# Shaping a minibinder for ribosomal protein uS8

The target is small ribosomal subunit protein uS8 from the Microgenomates group, possibly a single domain of it: MIHQASDLPIRLKNGYLAKKPMIVVAHSKGTVSILELLKENRYISEFEIVEENNKKAITVTLLYTDKKPAITNVKIISKPGRRIYNPVKKLQPVLGGMGMALISTPQGIVTDTKAREVGIGGEVLFYIW

The starting design is a 63-residue minibinder: SNHPGDTPEQTTMRLKMRIAMIFGRELMRMPRENPGASREEVMEMARVIAENLRDNLRLHFGQ

Modelled complex:
Amino acid sequence: MIHQASDLPIRLKNGYLAKKPMIVVAHSKGTVSILELLKENRYISEFEIVEENNKKAITVTLLYTDKKPAITNVKIISKPGRRIYNPVKKLQPVLGGMGMALISTPQGIVTDTKAREVGIGGEVLFYIW
Amino acid sequence: SNHPGDTPEQTTMRLKMRIAMIFGRELMRMPRENPGASREEVMEMARVIAENLRDNLRLHFGQ
């Protein structure tokens, strides 16, 4: 079982803990979808897809404001061998709305806020704050 | 960037080079974005980026 979505949040947490300017992560459509949401929600500064022939990687520029990292912590929810699905009514705000959850739905990967707006549940991948 | 004659090793080397160029671009930006930093702080930022690149290449490419 490939668990690339859970690898990304660990790489982000470790990168921020080490005060790294940038990290490199593996490319996948799921990873790109997550990074787009993280950029939109100011959890990273930017990302850039790098390609040679058919091999790709992603550089991620981490976001610090007044030396404070944009991500304090992550919590992996769905893991290989244990997938956690929640209907929209059971989704709880992360830290009273100060963080977000990444949710895999039939319509793609969305935030908990978007899932509530659309009324769709899905597999909860991880929380970040 | 397409180099159809490359071996897998050559493709990996080119990808590493592209990544290193991106990290180098970021290094060139850091003094501008931190105008109050001392010379010692700028040198430390450069050391951090160099270590950052080395660690990322090791973790991503398995060295």
């Amino acid at each position: 079982m490939i668990h690339q979505a859970s690898d990304l949040p660990i790489r982000l947490k470790n990168g921020y803990l080490a005060k790294k300017p940038m990290i490199v992560v593996a490319h996948s459509k799921g990873t790109v979808s997550i990074l787009e949401l993280l950029k939109e929600n100011r959890y990273i500064s930017e990302f850039e897809i790098v390609e040679e022939n058919n091999k790709k990687a992603i550089t991620v520029t981490l976001l610090y404001t007044d030396k404070k990292p944009a991500i304090t912590n992550v919590k992996i929810i769905s893991k290989p061998g244990r997938r956690i699905y929640n209907p929209v009514k059971k989704l709880q705000p992360v830290l009273g709305g100060m963080g977000m959850a990444l949710i895999s739905t039939p319509q793609g990967i969305v935030t908990d806020t978007k899932a509530r707006e659309v009324g769709i549940g899905g597999e909860v991948l991880f929380y970040i704050w | 960037s397409n180099h159809p004659g490359d071996t897998p090793e050559q493709t990996t080397m080119r990808l590493k080079m592209r990544i290193a160029m991106i990290f180098g671009r970021e290094l060139m930006r850091m003094p501008r974005e931190n105008p109050g930093a001392s010379r010692e702080e700028v040198m430390e930022m450069a050391r951090v980026i160099a270590e950052n690149l080395r660690d990322n290449l090791r973790l991503h490419f398995g060295q």

The site is mostly a surface of strands. The binder's first helix crosses the target's V24, E48, V50, E52 and T59, while its second helix follows the target from K20 to A26. The binder's opening loop lies beside the target's N53. All structures here are computed, and so is every verdict on whether a change helps binding, hurts it or leaves it alone.

## 1. What does R14H do?

The mutant ranks far worse than the starting design. The binder's R14, in the first helix, rests against the target's E52, and with histidine there the complex cannot be modelled with confidence. A shorter, mostly neutral side chain is probably a poor partner for this acidic residue.

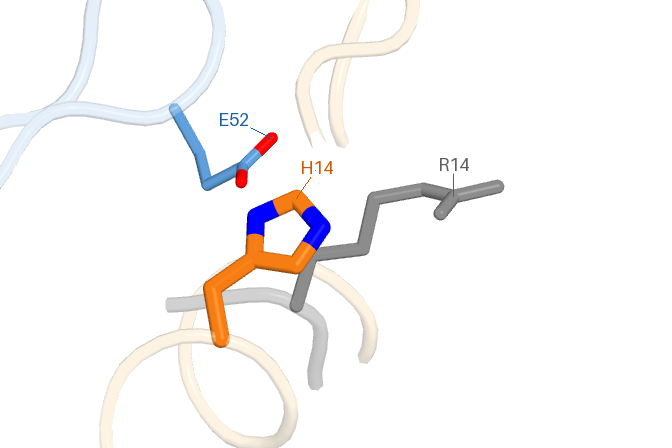
R14H near the target's E52, overlaid on the earlier pose, with the old side chain gray, the new one orange and the target blue. Throughout, dashed lines are the polar contacts of just the one model drawn; the description keeps to bonds found in a majority of the models.

## 2. How does R18Y fare?

It ranks far worse, and no reliable pose emerges. One turn further along the helix, the binder's R18 lies against the target's V50 and forms a salt bridge with its E52. Tyrosine replaces a flexible, positive side chain with a neutral ring that cannot make this bridge, which may explain the drop.

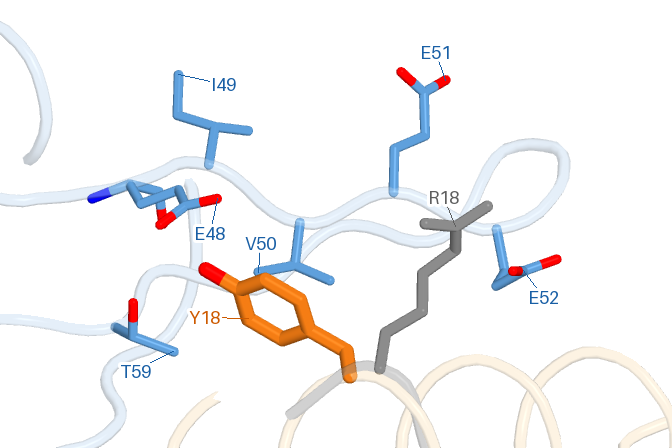
R18Y overlaid on the earlier pose, near the target's V50, E52 and T59.

## 3. What happens with R18K?

This mutant ranks about level with the starting design, which remains the running best. Lysine keeps the contact with the target's V50 and the bridge to E52, and adds a hydrogen bond to the backbone of E51. Elsewhere, the binder's S1 loses its backbone bond to the target's N53, and the binder's D6 comes close to the like-charged target E52. Either long, positive side chain seems to serve at position 18.

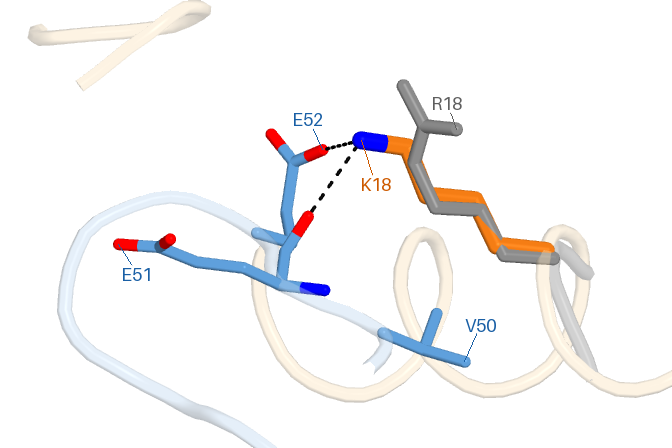
R18K with the target's V50, E51 and E52.

## 4. What is the effect of N52D?

The design ranks worse. The binder's N52, in the second helix, touches the target's K20 and P21 and hydrogen-bonds to the backbone of M22. Aspartate keeps only the K20 contact. It has nearly the same shape as asparagine but lacks the amide hydrogens, so the likely cost is a lost hydrogen-bond donor.

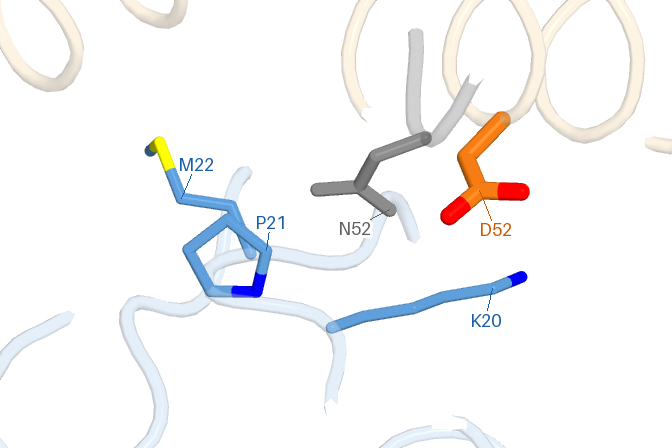
N52D with the target's K20, P21 and M22.

## 5. What comes of pairing I19G with R25H?

Together they rank far worse, leaving the binder's placement uncertain. In the first helix, the binder's I19 covers the target's V24 and T59, and the binder's R25 makes a salt bridge with the target's E48. Glycine removes a nonpolar side chain and tends to loosen helices, while histidine gives up a dependable positive charge. Either could be responsible.

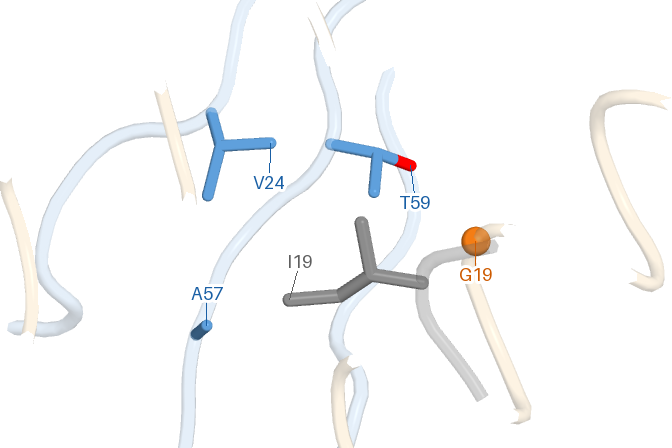
I19G overlaid on the earlier pose, with the target's V24, A57 and T59.

## 6. How do L59F and H60R do together?

This mutant ranks far worse and yields no trustworthy complex. Near the end of the second helix, the binder's L59 only grazes the target's R11, whereas its H60 sits against the target's V24, A26 and A57. A long, charged arginine may fit that small nonpolar patch badly, but the bulkier phenylalanine cannot be cleared of blame.

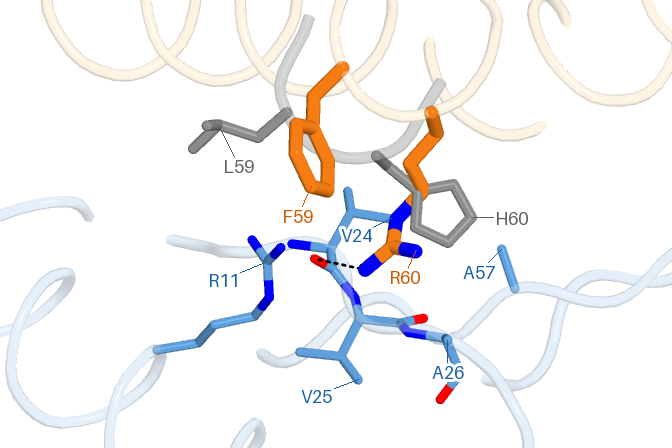
L59F and H60R with the target's R11, V24, A26 and A57.

## 7. Where does L59E leave the design?

It ranks better and becomes the running best, so L59E is carried forward. Leucine at binder position 59 has only a glancing contact with the target's R11, while glutamate forms a salt bridge with the target's K20. An acid plausibly suits this edge of the site, where the nearby target side chains are positive.

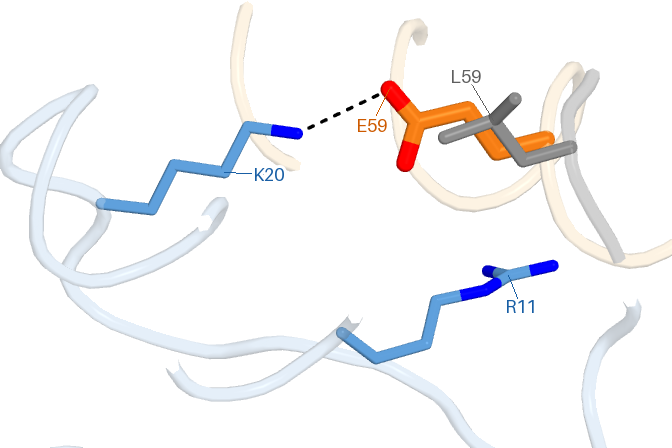
L59E with the target's R11 and K20.

## 8. What does L15N do?

The mutant ranks far worse than the running best, with no dependable pose. The binder's L15, in the first helix, nestles against the target's V50, E51, E52 and K55. Although most of these are charged, their carbon-rich stems can offer leucine a nonpolar bed. Polar asparagine probably fills it poorly.

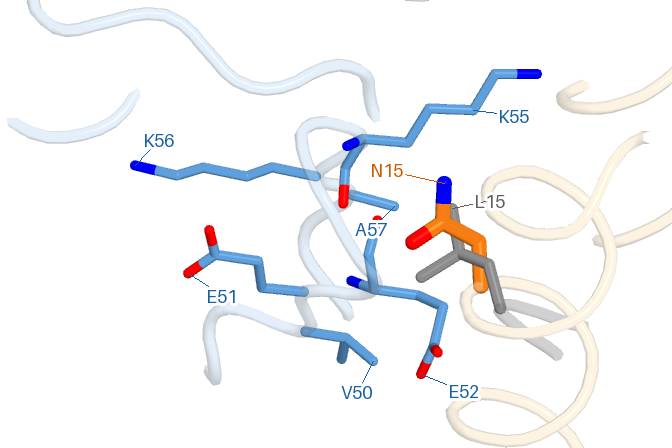
L15N overlaid on the earlier pose, among the target's V50, E51, E52 and K55.

## 9. What if P8I is combined with R18Y?

The pair ranks far worse, and the binder cannot be placed convincingly. Its P8, early in the first helix, just brushes the target's K55. In the running best, its R18 touches the target's V50, bonds to the E51 backbone and bridges to E52. R18Y alone was very costly in the starting design and could account for this result, so little can be said about P8I.

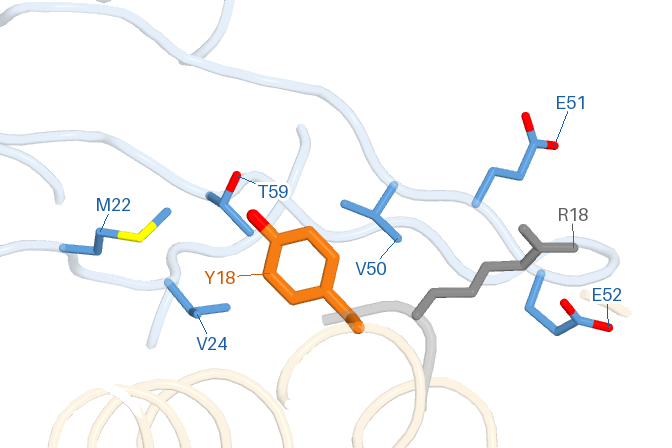
R18Y overlaid on the earlier pose, near the target's V50, E51 and E52.

## 10. How does the mutant with F23V and R25K fare?

It ranks far worse, without a credible model of the complex. The binder's F23, in the first helix, lies over the target's M22 and V24. Valine is shorter and less suited to a helix, and lysine, though still positive, may not reproduce the bridge from the binder's R25 to the target's E48. The two effects cannot be separated.

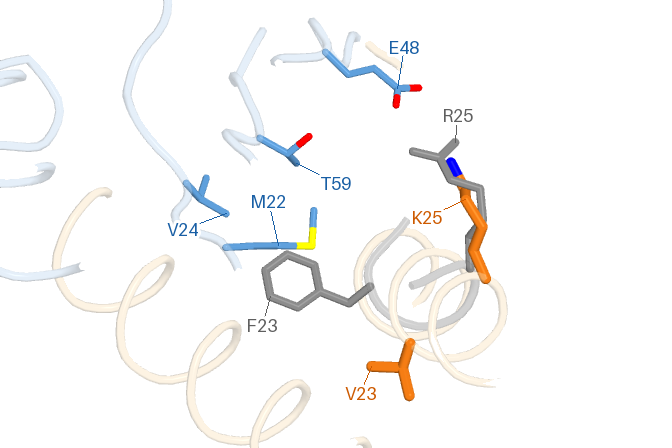
F23V and R25K overlaid on the earlier pose, with the target's M22, V24, E48 and T59.

## 11. What happens with I22H?

This change ranks far worse and leaves the pose unresolved. The binder's I22, also in the first helix, presses against the target's E48 and T59. A flat, polar ring probably fits this spot less well than a branched, nonpolar side chain.

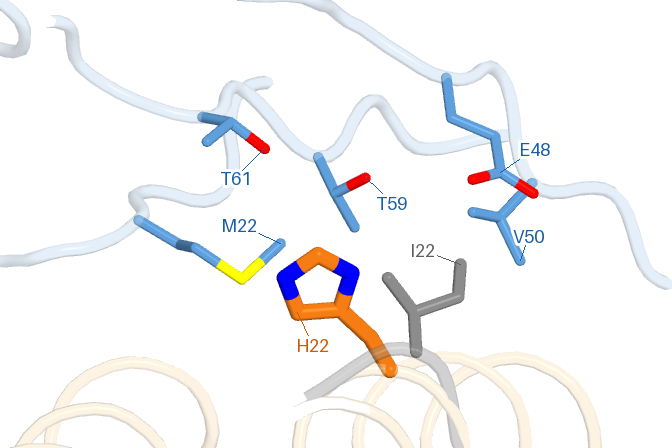
I22H overlaid on the earlier pose, near the target's E48, V50 and T59.

## 12. What do P8E and Q10E do together?

The ranking is essentially unchanged, and neither is kept. At binder position 8, glutamate turns a faint touch on the target's K55 into close contact and a salt bridge, but the binder's T12 loses its hydrogen bond to that lysine. Binder position 10 has no lasting target contact before or after. The new bridge may simply replace the old bond.

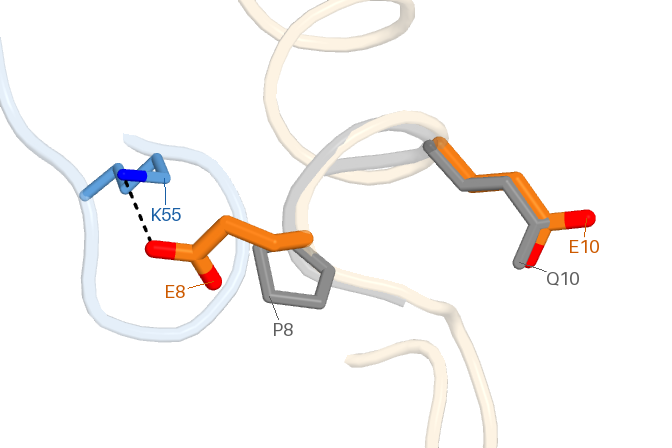
P8E and Q10E with the target's K55.

## 13. What is the effect of L15E?

The mutant ranks far worse, and its binding arrangement is uncertain. Glutamate puts a negative charge where the binder's leucine meets the target's V50, E51, E52 and K55. Repulsion from the target's acids may contribute, but neutral asparagine also fared badly, so the loss of nonpolar packing is the simpler explanation for both.

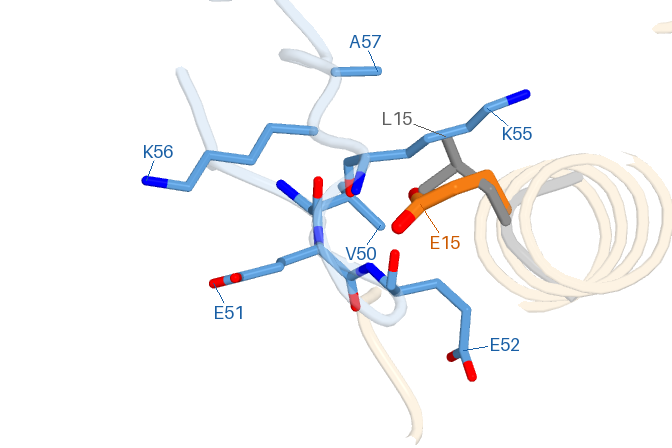
L15E overlaid on the earlier pose, among the target's V50, E51, E52 and K55.

## 14. How does R18Y fare with L59E in place?

It ranks far worse than the running best, and the binder is modelled in a different pose. Tyrosine hydrogen-bonds to the target's E48 and T59 and lies against V50, while arginine's links to the target's E51 and E52 disappear. The new contacts evidently do not compensate, which supports a need for positive charge facing the target's E52.

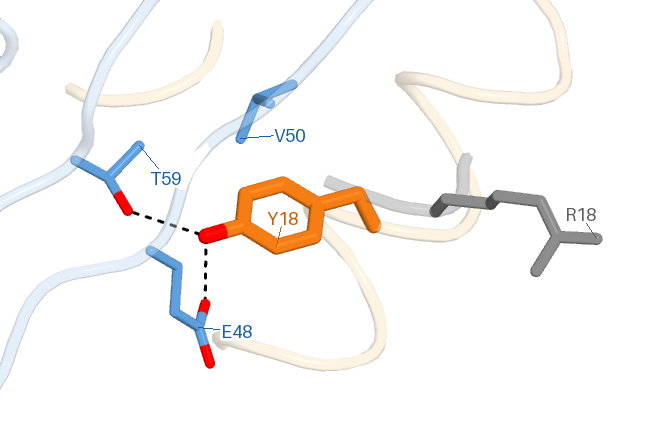
R18Y with the target's E48, V50 and T59, the old binder overlaid on the new pose.

## 15. What comes of V48W with N56V?

This second-helix pair ranks worse. Tryptophan at binder position 48 retains the contact with the target's P21 and gains a hydrogen bond to the backbone of its K19. Valine at binder position 56 still touches the target's I23 and V24 but cannot make asparagine's hydrogen bonds to the M22 and V24 backbone. The binder's F23 also loses touch with the target's V24. The missing backbone bonds are a plausible cause, though neither change is tested alone.

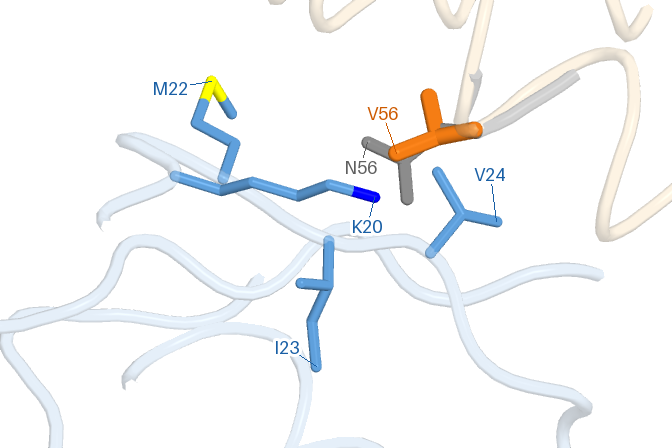
N56V with the target's K20, M22, I23 and V24.

## 16. What does I49M do?

The mutant ranks better, and I49M joins L59E in the running best. In the second helix, the binder's isoleucine touches only the target's P21, whereas the longer, flexible methionine also reaches M22. The binder's M30 gains contact with the target's P21 too. Fuller nonpolar packing probably explains the gain, which comes even though the bridge from the binder's E59 to the target's K20 is lost.

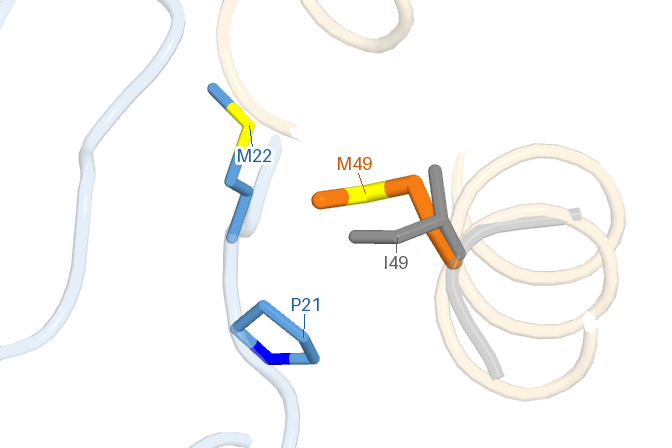
I49M with the target's P21 and M22.

## 17. Where does I22V leave the design?

It ranks about the same, so isoleucine stays. Valine keeps the contacts with the target's E48 and T59 but lacks the one isoleucine now makes with V50. The binder's E59 regains its bridge to the target's K20, while the binder's I19, M30 and H60 lose touch with the target's T59, P21 and A57, respectively. Set beside I22H, this suggests that branched, nonpolar character matters more here than exact length.

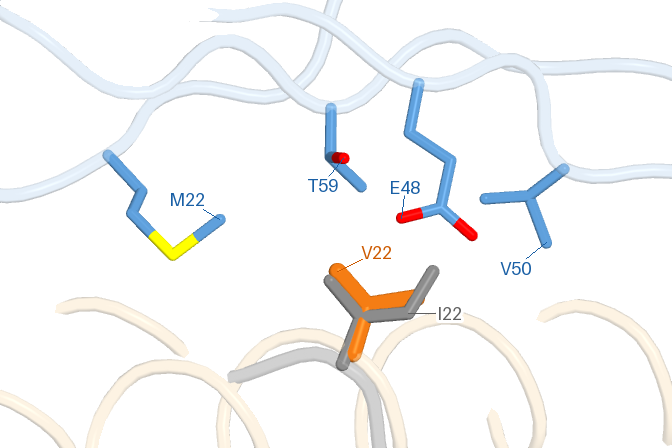
I22V with the target's M22, E48, V50 and T59.

## 18. How do N2L and F61N do together?

They rank far worse. Binder position 2, in the opening loop, only skims the target's N53 with either residue, and position 61, in the second helix, makes no consistent target contact. Elsewhere, the binder's S1 and N56 lose hydrogen bonds to the backbone of the target's N53 and M22, respectively, and the binder's H60 leaves the target's A57. Contacts at the changed positions do not explain the drop, though an effect on the binder's own fold is possible.

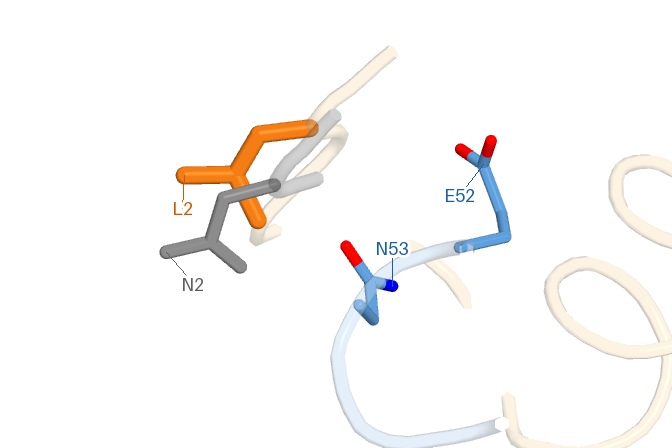
N2L with the target's E52 and N53.

## 19. What happens with F23H and P31I?

The pair ranks better, and both changes are kept. Histidine at binder position 23 stays against the target's M22 but gives up phenylalanine's contact with V24. Position 31 has no steady contact with the target either way, although replacing proline may steady the binder's first helix.

The binder's N52 now lies against the target's M22, its E59 bridges to the target's K20 again, and its D6 no longer sits close to the like-charged target E52. Meanwhile, the binder's M30 and M49 lose their contacts with the target's P21 and M22, respectively. These shifts are mixed, and neither change can be credited alone.

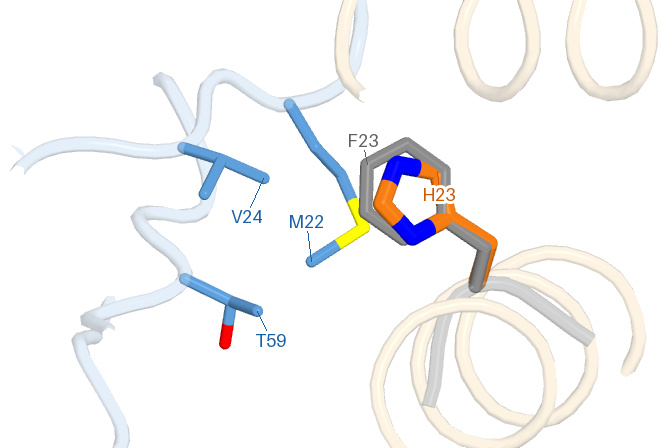
F23H with the target's M22, V24 and T59.

## Which design ranks best overall?

The best design carries F23H, P31I, I49M and L59E. It ranks far better than the start, and its interface is predicted with confidence.

Its sequence is: SNHPGDTPEQTTMRLKMRIAMIHGRELMRMIRENPGASREEVMEMARVMAENLRDNLREHFGQ

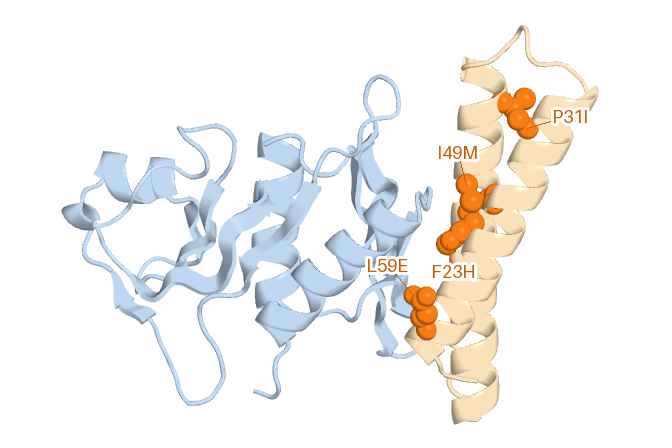
The whole final complex, with the target pale blue, the binder pale orange and the side chains that differ from the start as orange spheres.

## What does this target want from a binder?

Along the binder's first helix, the predictions favor nonpolar side chains flanked by positive ones. Position 15 needs leucine rather than asparagine or glutamate, and position 22 takes isoleucine or valine rather than histidine. Facing the target's E52, position 14 prefers arginine to histidine, and position 18 accepts arginine or lysine but not tyrosine. The binder's I19, R25 and H60 also look worth preserving, and histidine is a workable ring at 23, though all were changed only in pairs.

Along the second helix, the predictions favor asparagine at 52, and probably at 56, to hydrogen-bond with the target's backbone around M22. Methionine suits position 49 beside the target's P21, and glutamate suits 59 near its K20. The main things to avoid are polar residues at 15 and 22, loss of positive charge facing the target's E52, and side chains that give up those backbone bonds. An added salt bridge does not always improve predicted binding, and positions with little target contact are not necessarily safe to change.